A histidine near the start of a helix, just beyond a strand and a one-residue turn, marked the binding site on the target, a plasmid stabilization protein from Actinomycetes. Structures and binding outcomes alike came from computation, and none was measured.

Target sequence: MSYSVLFRHNAERDAERAQDWYSLHAPEQVDRFTDDLAATITSIRQSPYAFRVLRRDARRAALRIFPYLVWYRIHDELQVIEVLAVVHQRQEHERLQSHLD

Starting minibinder (92 residues): MNKVERLVEEIEEAVKKKNAKKAKKKAYELLAALKEMYKKGKHPLAAKFFIEQLEEFLADVDEKGSDEAFLKMSTPIFLPDLLKMIKEVAAQ

Modelled complex:
Amino acid sequence: MSYSVLFRHNAERDAERAQDWYSLHAPEQVDRFTDDLAATITSIRQSPYAFRVLRRDARRAALRIFPYLVWYRIHDELQVIEVLAVVHQRQEHERLQSHLD
Amino acid sequence: MNKVERLVEEIEEAVKKKNAKKAKKKAYELLAALKEMYKKGKHPLAAKFFIEQLEEFLADVDEKGSDEAFLKMSTPIFLPDLLKMIKEVAAQ
Repeated sequence: MSYSVLFRHNAERDAERAQDWYSLHAPEQVDRFTDDLAATITSIRQSPYAFRVLRRDARRAALRIFPYLVWYRIHDELQVIEVLAVVHQRQEHERLQSHLD
Repeated sequence: MNKVERLVEEIEEAVKKKNAKKAKKKAYELLAALKEMYKKGKHPLAAKFFIEQLEEFLADVDEKGSDEAFLKMSTPIFLPDLLKMIKEVAAQ
């Protein structure tokens, strides 16, 4: 039985901002970034408890190729994985304060 | 079809027809209906989750200051997926 994935509204905007940045500065990387993100989401969906809780009830998974992190929360009763943030490794601290609360 | 289900369909139709004013009005009505669902104890954990997600979305739309901002923010994946989940739970 697999979990459904819901991007929180601000996390969807995070992904769009990253895609827009690559579209402007390195357009050949946009599809690769999108694929790396999608593969990471699939990994989370298949094994949602594989990554330990790091802050409150949030967990973190890193993209394989790109320097981005996916923060997520598990809602077990709903069978939903809530994606809380998609953040660049260098900006993680600043963005987590606005996205987790 | 119950009130929550009907409101979801009205929002979806209004977004499809690009009727920003109606879509936003119905989204606020849906928020109120979800709060009633929570208070009556109908699917309380799901209702609480949906209320939180919808409140965050509407607050961000209101920050942008226009009904057209609602439509721009309603066509990505988040709102359609949220509305689908709400309708599925309300049908139970």

That histidine, target H9, met binder F57, D60, M73 and F78. Nearby, target L6, L78 and V80 formed a hydrophobic patch bordered by H75, E77 and E82. Every mutation below was made in the binder and compared with the parent, the best design up to that point.

In round 1, the A46M + L82Y mutant looked like a step backward in predicted binding. Binder A46 had only grazed target L78, and binder L82 had only grazed target L6. Larger side chains might have filled these gaps, but no reliable pose emerged, and neither mutation could be singled out.

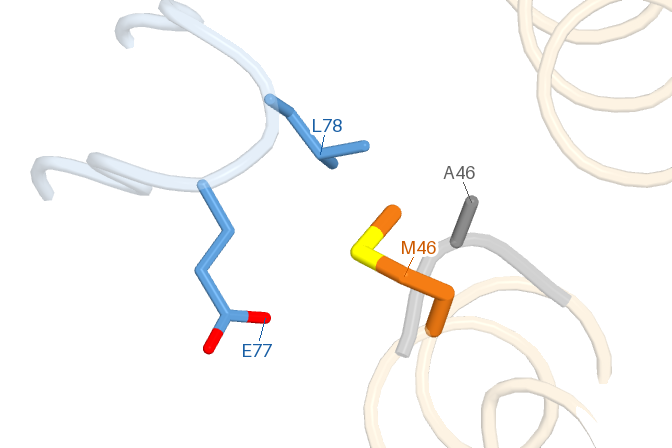
A46M near target E77 and L78, with the old side chain gray, the new one orange and target residues blue. Here and below, any dashes link polar atoms that lie close in one sampled model; the text goes by what most predictions agree on, which may be fewer bonds.

In round 2, I77N + M85D was predicted to make the binder hold the target less well. Binder I77 had formed a backbone hydrogen bond with target E12, while M85 lay against target L6 and V80. The mutant's placement was uncertain, though a carboxylate would plausibly be costly on that nonpolar surface.

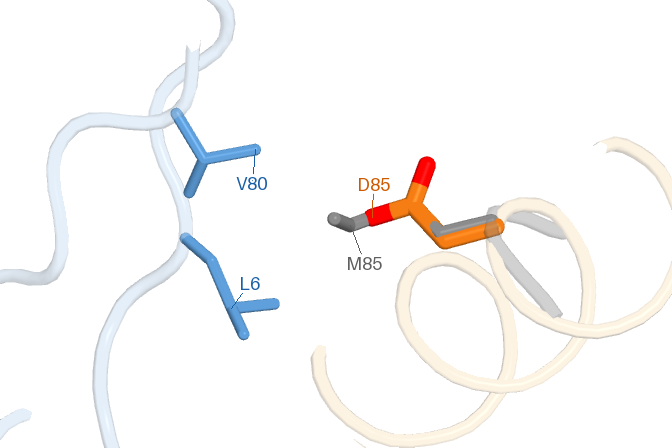
M85D, overlaid on the parent's pose, with target L6 and V80.

In round 3, the predicted affinity of M85V was compromised. Valine kept the position hydrophobic, yet the complex could not be modelled with confidence. The short, branched side chain may have lacked methionine's reach toward target L6 and V80.

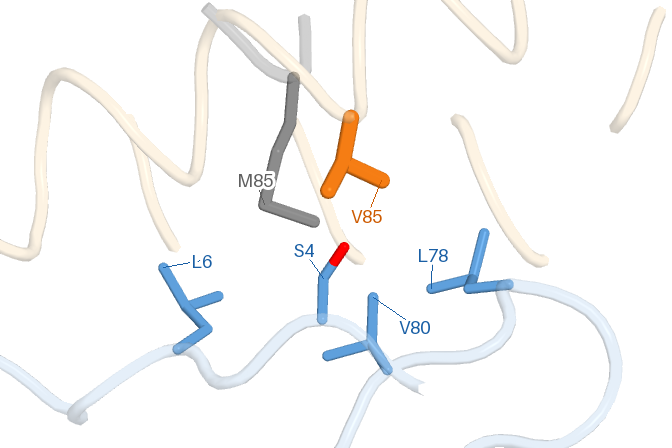
M85V with target S4, L6, L78 and V80.

In round 4, F49I + T75D looked like a setback in the model. Binder F49 had rested on target L6, H75, L78 and E82, whereas binder T75 had no consistent contact. Isoleucine branches close to the backbone and may have fitted poorly, but the pair gave no dependable pose to show this.

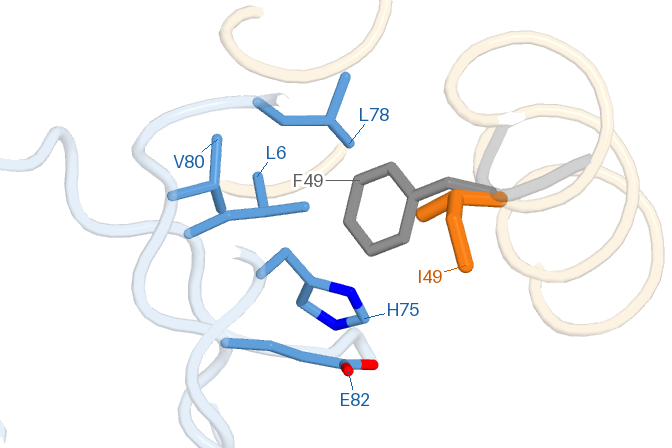
F49I, overlaid on the parent's pose, with target L6, H75, L78, V80 and E82.

In round 5, E56M + M85F was expected to weaken binding. Methionine could not reproduce the salt bridge from binder E56 to target R8, and phenylalanine put a rigid ring where flexible M85 had lain. Either could have contributed, and the binding arrangement was unresolved.

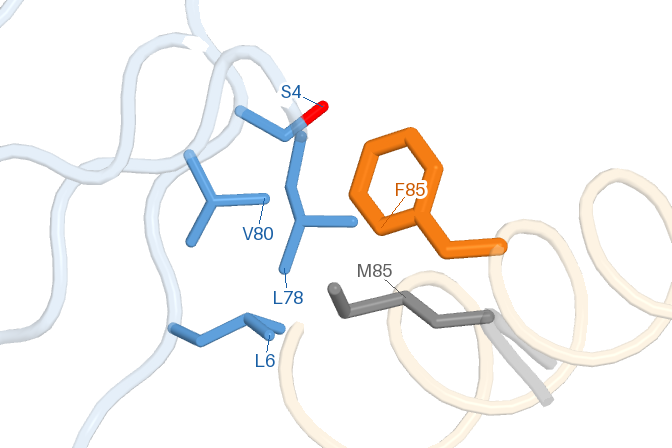
M85F with target S4, L6, L78 and V80.

In round 6, computed affinity fell with F57T + M73Q. Both original side chains had pressed against target H9. Their more polar replacements yielded no trustworthy pose, consistent with the histidine ring favoring nonpolar cover, although the two effects were not separated.

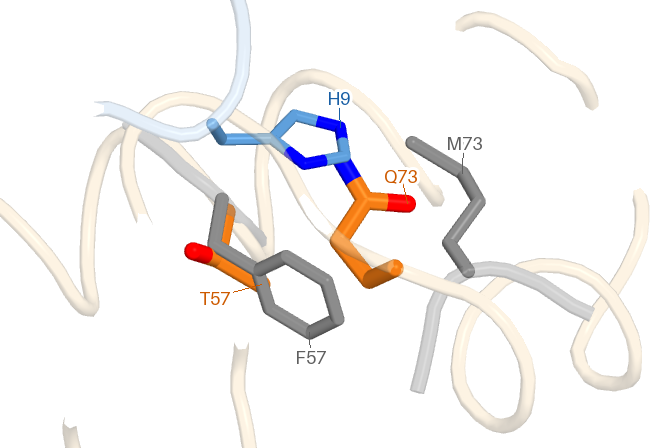
F57T and M73Q, overlaid on the parent's pose, with target H9.

In round 7, the E56Q mutant came out behind the parent in predicted binding. Glutamate had paired with target R8 and hydrogen-bonded to target N10. Glutamine has nearly the same shape but no charge, so the loss of a well-defined pose suggested that the salt bridge mattered.

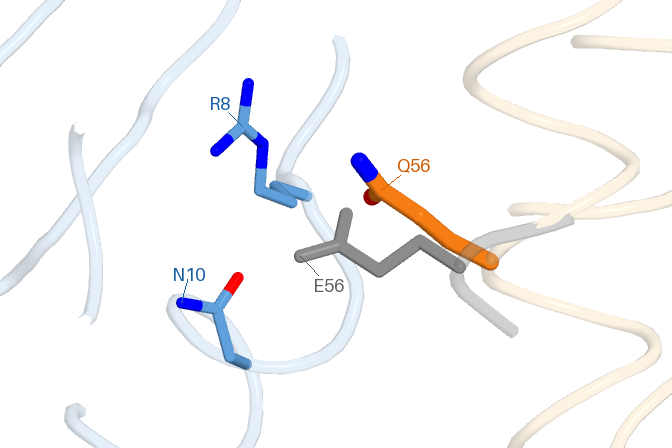
E56Q with target R8 and N10.

In round 8, E56H was predicted to bind the target worse. Histidine can form hydrogen bonds but offers target R8 no negative charge, and again the binder could not be placed reliably. All the replacements tried here had removed the carboxylate.

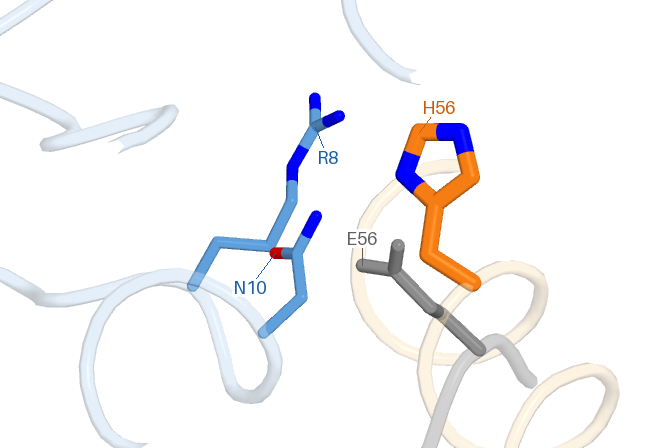
E56H with target R8 and N10.

In round 9, predicted affinity improved with P76G. The binder's loop proline had leaned on target E12, which glycine hardly reached. However, binder I77 now packed against that glutamate, and binder F49 extended to target V80. A more flexible loop may have let these neighbors settle, and the mutant became the parent.

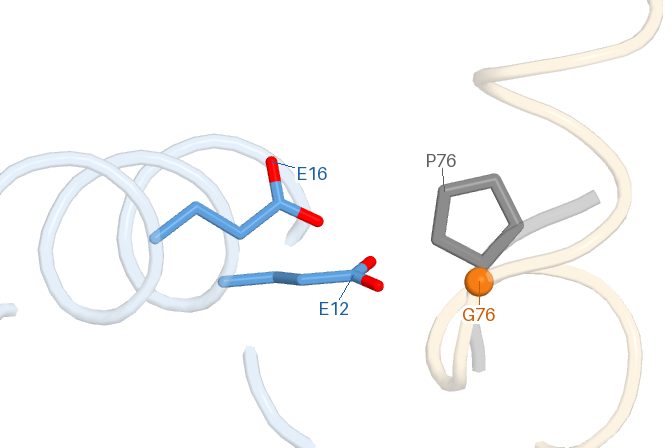
P76G with target E12 and E16.

In round 10, F49L + L82Y looked like a step down in modelled binding. Binder F49 had spanned target L6, H75, L78, V80 and E82, but leucine retained only H75. Tyrosine also loosened the contact that binder L82 now made with target L6. Binder A46 gained packing on target L78, apparently too little to compensate.

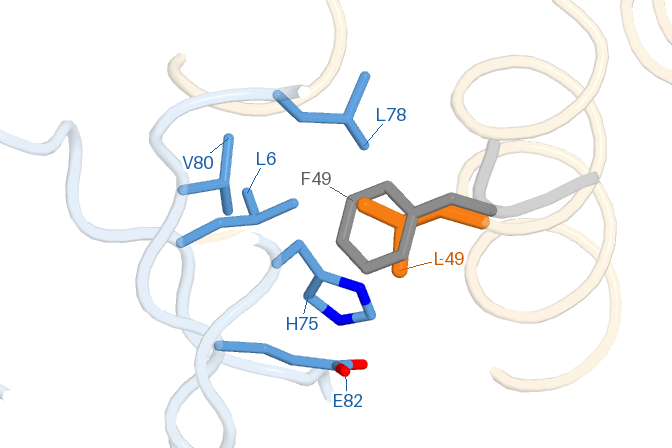
F49L with target L6, H75, L78, V80 and E82.

In round 11, F49L + Q53N was computed to strengthen binding. This time leucine held target L6, H75, L78 and E82, giving up only V80, and the shorter amide at binder position 53 kept the hydrogen bond to target E82. Binder A46 gained packing on target L78 and binder E56 bonded to the backbone of target N10, although binder I77 and M85 lost some packing. The fit of leucine seemed to depend on its neighbors, and both mutations were carried forward.

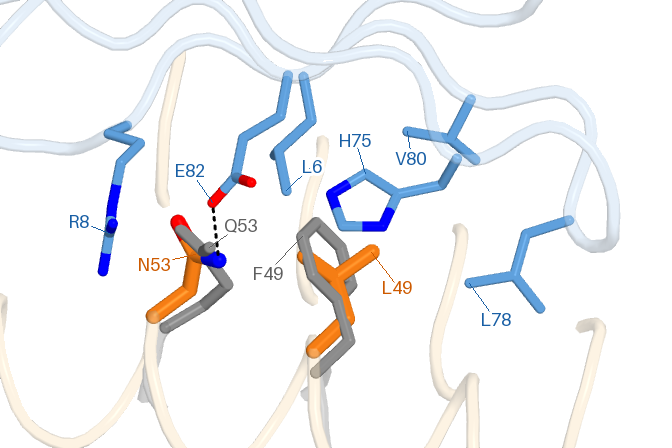
F49L and Q53N with target L6, R8, H75, L78, V80 and E82.

In round 12, the expected affinity rose with L45K + F78Q. Lysine preserved leucine's packing on target E77 and added a salt bridge, using both its hydrocarbon stem and its charged tip. Glutamine at binder position 78 exchanged contact with target L6 for F7, while keeping target R8, H9 and the backbone hydrogen bond to E12. Binder E56 and I77 also gained packing on target R8 and E12, respectively. The pair entered the parent together, with the credit undivided.

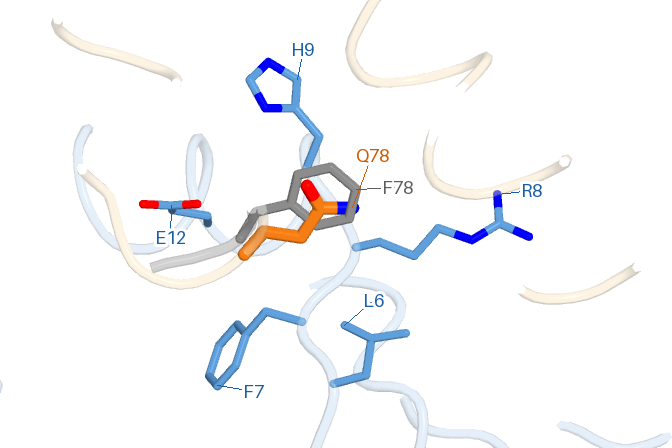
F78Q with target L6, F7, R8, H9 and E12.

In round 13, the M73A + L82Y mutant looked like a large step backward in the prediction. Alanine lost methionine's contact with target H9. Tyrosine reached target F7 and hydrogen-bonded to its backbone, but binder L49 left target L6 and L78, and binder N53 traded its bond to target E82 for one to the backbone of H9. The new contacts apparently did not repay those losses.

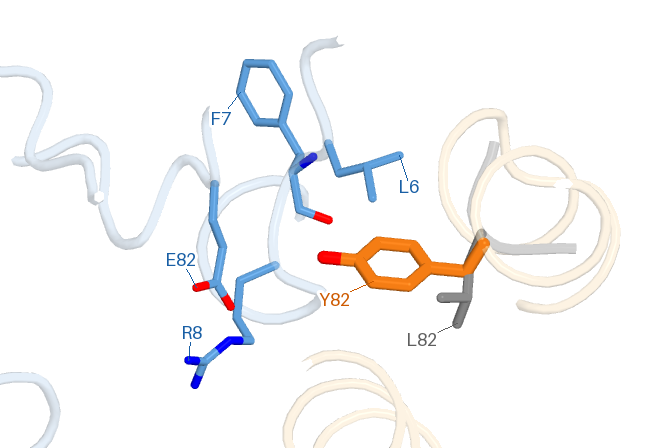
L82Y with target L6, F7, R8 and E82.

In round 14, N53V was predicted to bind far worse. Asparagine had lain against target L6 and hydrogen-bonded to target E82, whereas valine, lacking a polar group, packed on target R8 instead. Binder E56 lost its packing on that arginine and its bond to the backbone of target N10, and binder L49 lost target L78. The amide probably helped keep this whole region aligned.

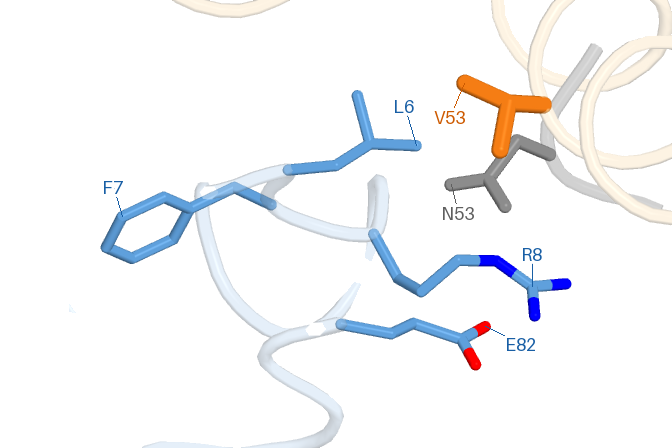
N53V with target L6, F7, R8 and E82.

In round 15, modelled affinity declined with L82Y alone. Tyrosine kept target L6 and added F7, and binder E52 gained a salt bridge to target R73. Yet binder L49 again lost target L6 and L78, and binder N53 lost target E82, suggesting that the bulky ring shifted the interface. The steeper fall in round 13 implied that binder M73 made its own contribution.

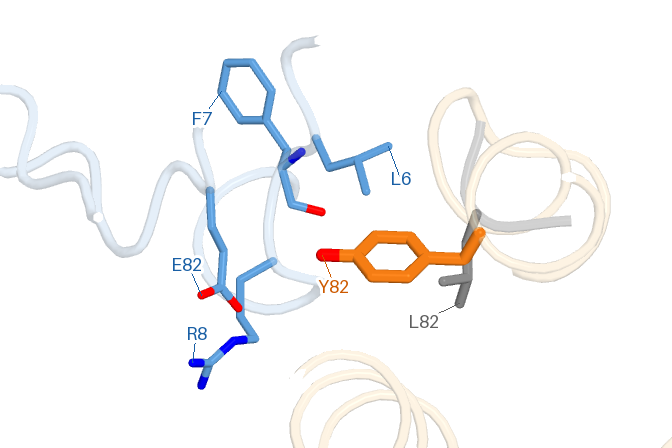
L82Y with target L6, F7, R8 and E82.

In round 16, I77P + M85K looked like a major setback for predicted binding. Proline, which has no backbone NH, still touched target E12 but lost the hydrogen bond to it. Lysine kept target V80 and bonded to the backbone of target L78, but abandoned L6. Binder L49 and Q78 also lost packing, and the damage could not be apportioned between the mutations.

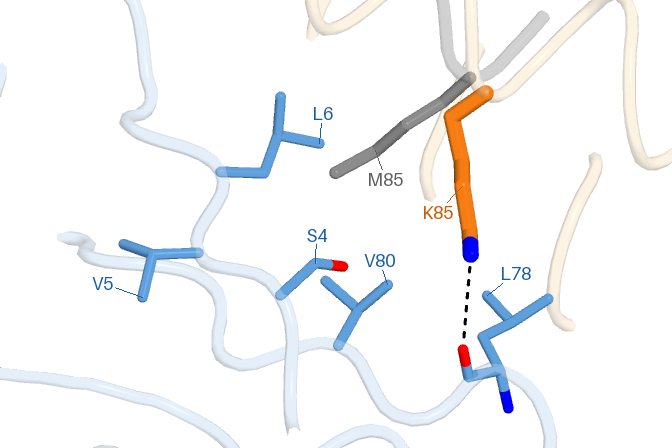
M85K with target S4, V5, L6, L78 and V80.

In round 17, N19D + L82Y was expected to hold the target more weakly. Binder position 19, in a loop, made no lasting contact as either residue. Tyrosine again reached target F7 while binder L49 and N53 lost the same partners as in round 15, so it was the likely cause.

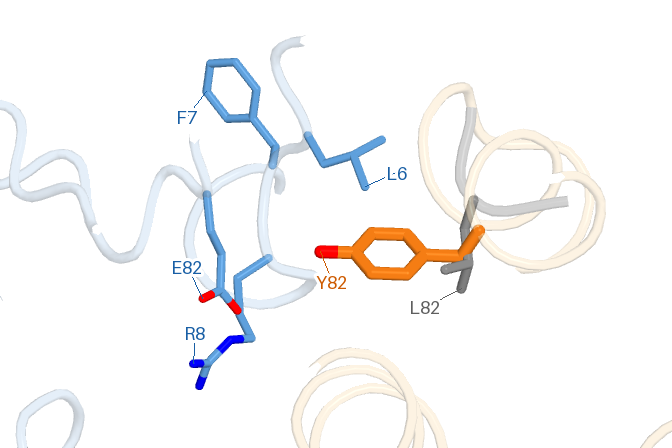
L82Y with target L6, F7, R8 and E82.

In round 18, the predicted affinity of L49A + Q78D was severely compromised. Alanine merely brushed target H75 and E82, leaving leucine's place on target L6 and L78 empty. Aspartate hydrogen-bonded to target H9 but lost glutamine's packing and the backbone bond to target E12, whose charge may have repelled it. The salt bridge from binder K45 and the bond from binder N53 to target E82 also disappeared.

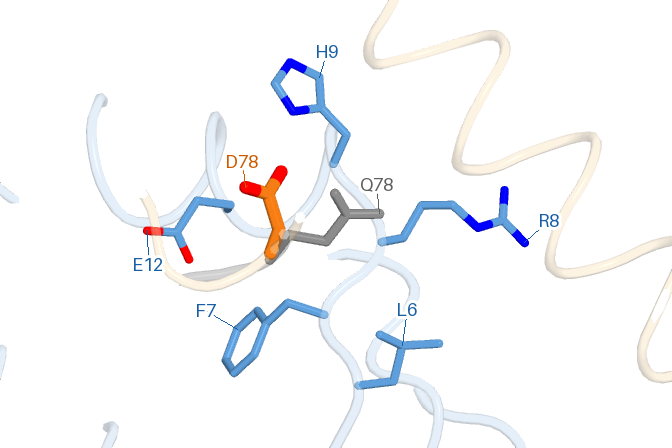
Q78D with target L6, F7, R8, H9 and E12.

The best design overall was the round 12 parent, carrying L45K + F49L + Q53N + P76G + F78Q. It had a confidently modelled interface and was predicted to bind far better than the starting design.

Final sequence: MNKVERLVEEIEEAVKKKNAKKAKKKAYELLAALKEMYKKGKHPKAAKLFIENLEEFLADVDEKGSDEAFLKMSTGIQLPDLLKMIKEVAAQ

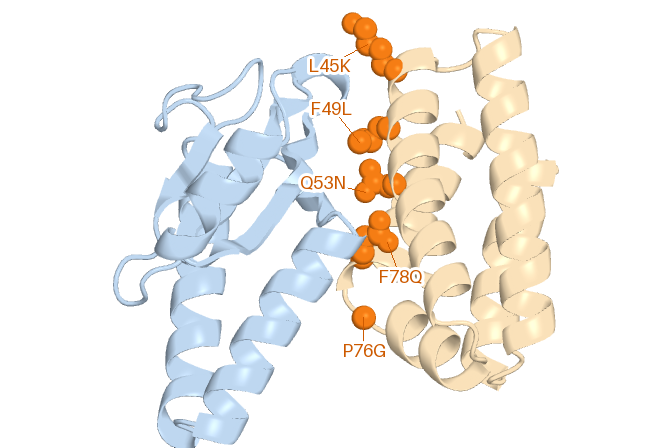
The final complex, with the target pale blue, the binder pale orange and side chains that differ from the start shown as orange spheres.

Taken together, the predictions favored covering the target's L6, L78 and V80 patch with binder L49, L82 and M85, hydrophobic side chains of moderate size. Around target H9, they favored nonpolar packing from binder F57 and M73, alongside a hydrogen bond from D60 that was never varied. Single mutations supported a carboxylate at binder position 56 for target R8 and N10, an amide at 53 for target E82, and glycine at 76, beside the backbone bonds from binder positions 77 and 78 to target E12. Lysine at binder position 45, facing target E77, and glutamine at 78 were supported only as a pair.

The predictions disfavored neutralizing binder E56, placing valine at 53 or 85, and enlarging L82 to tyrosine. On the weaker evidence of paired mutations, they also argued against charge at 85, alanine at 49 or 73, proline at 77 and aspartate at 78. New contacts did not help when established ones on the hydrophobic patch and target E82 were lost along the way.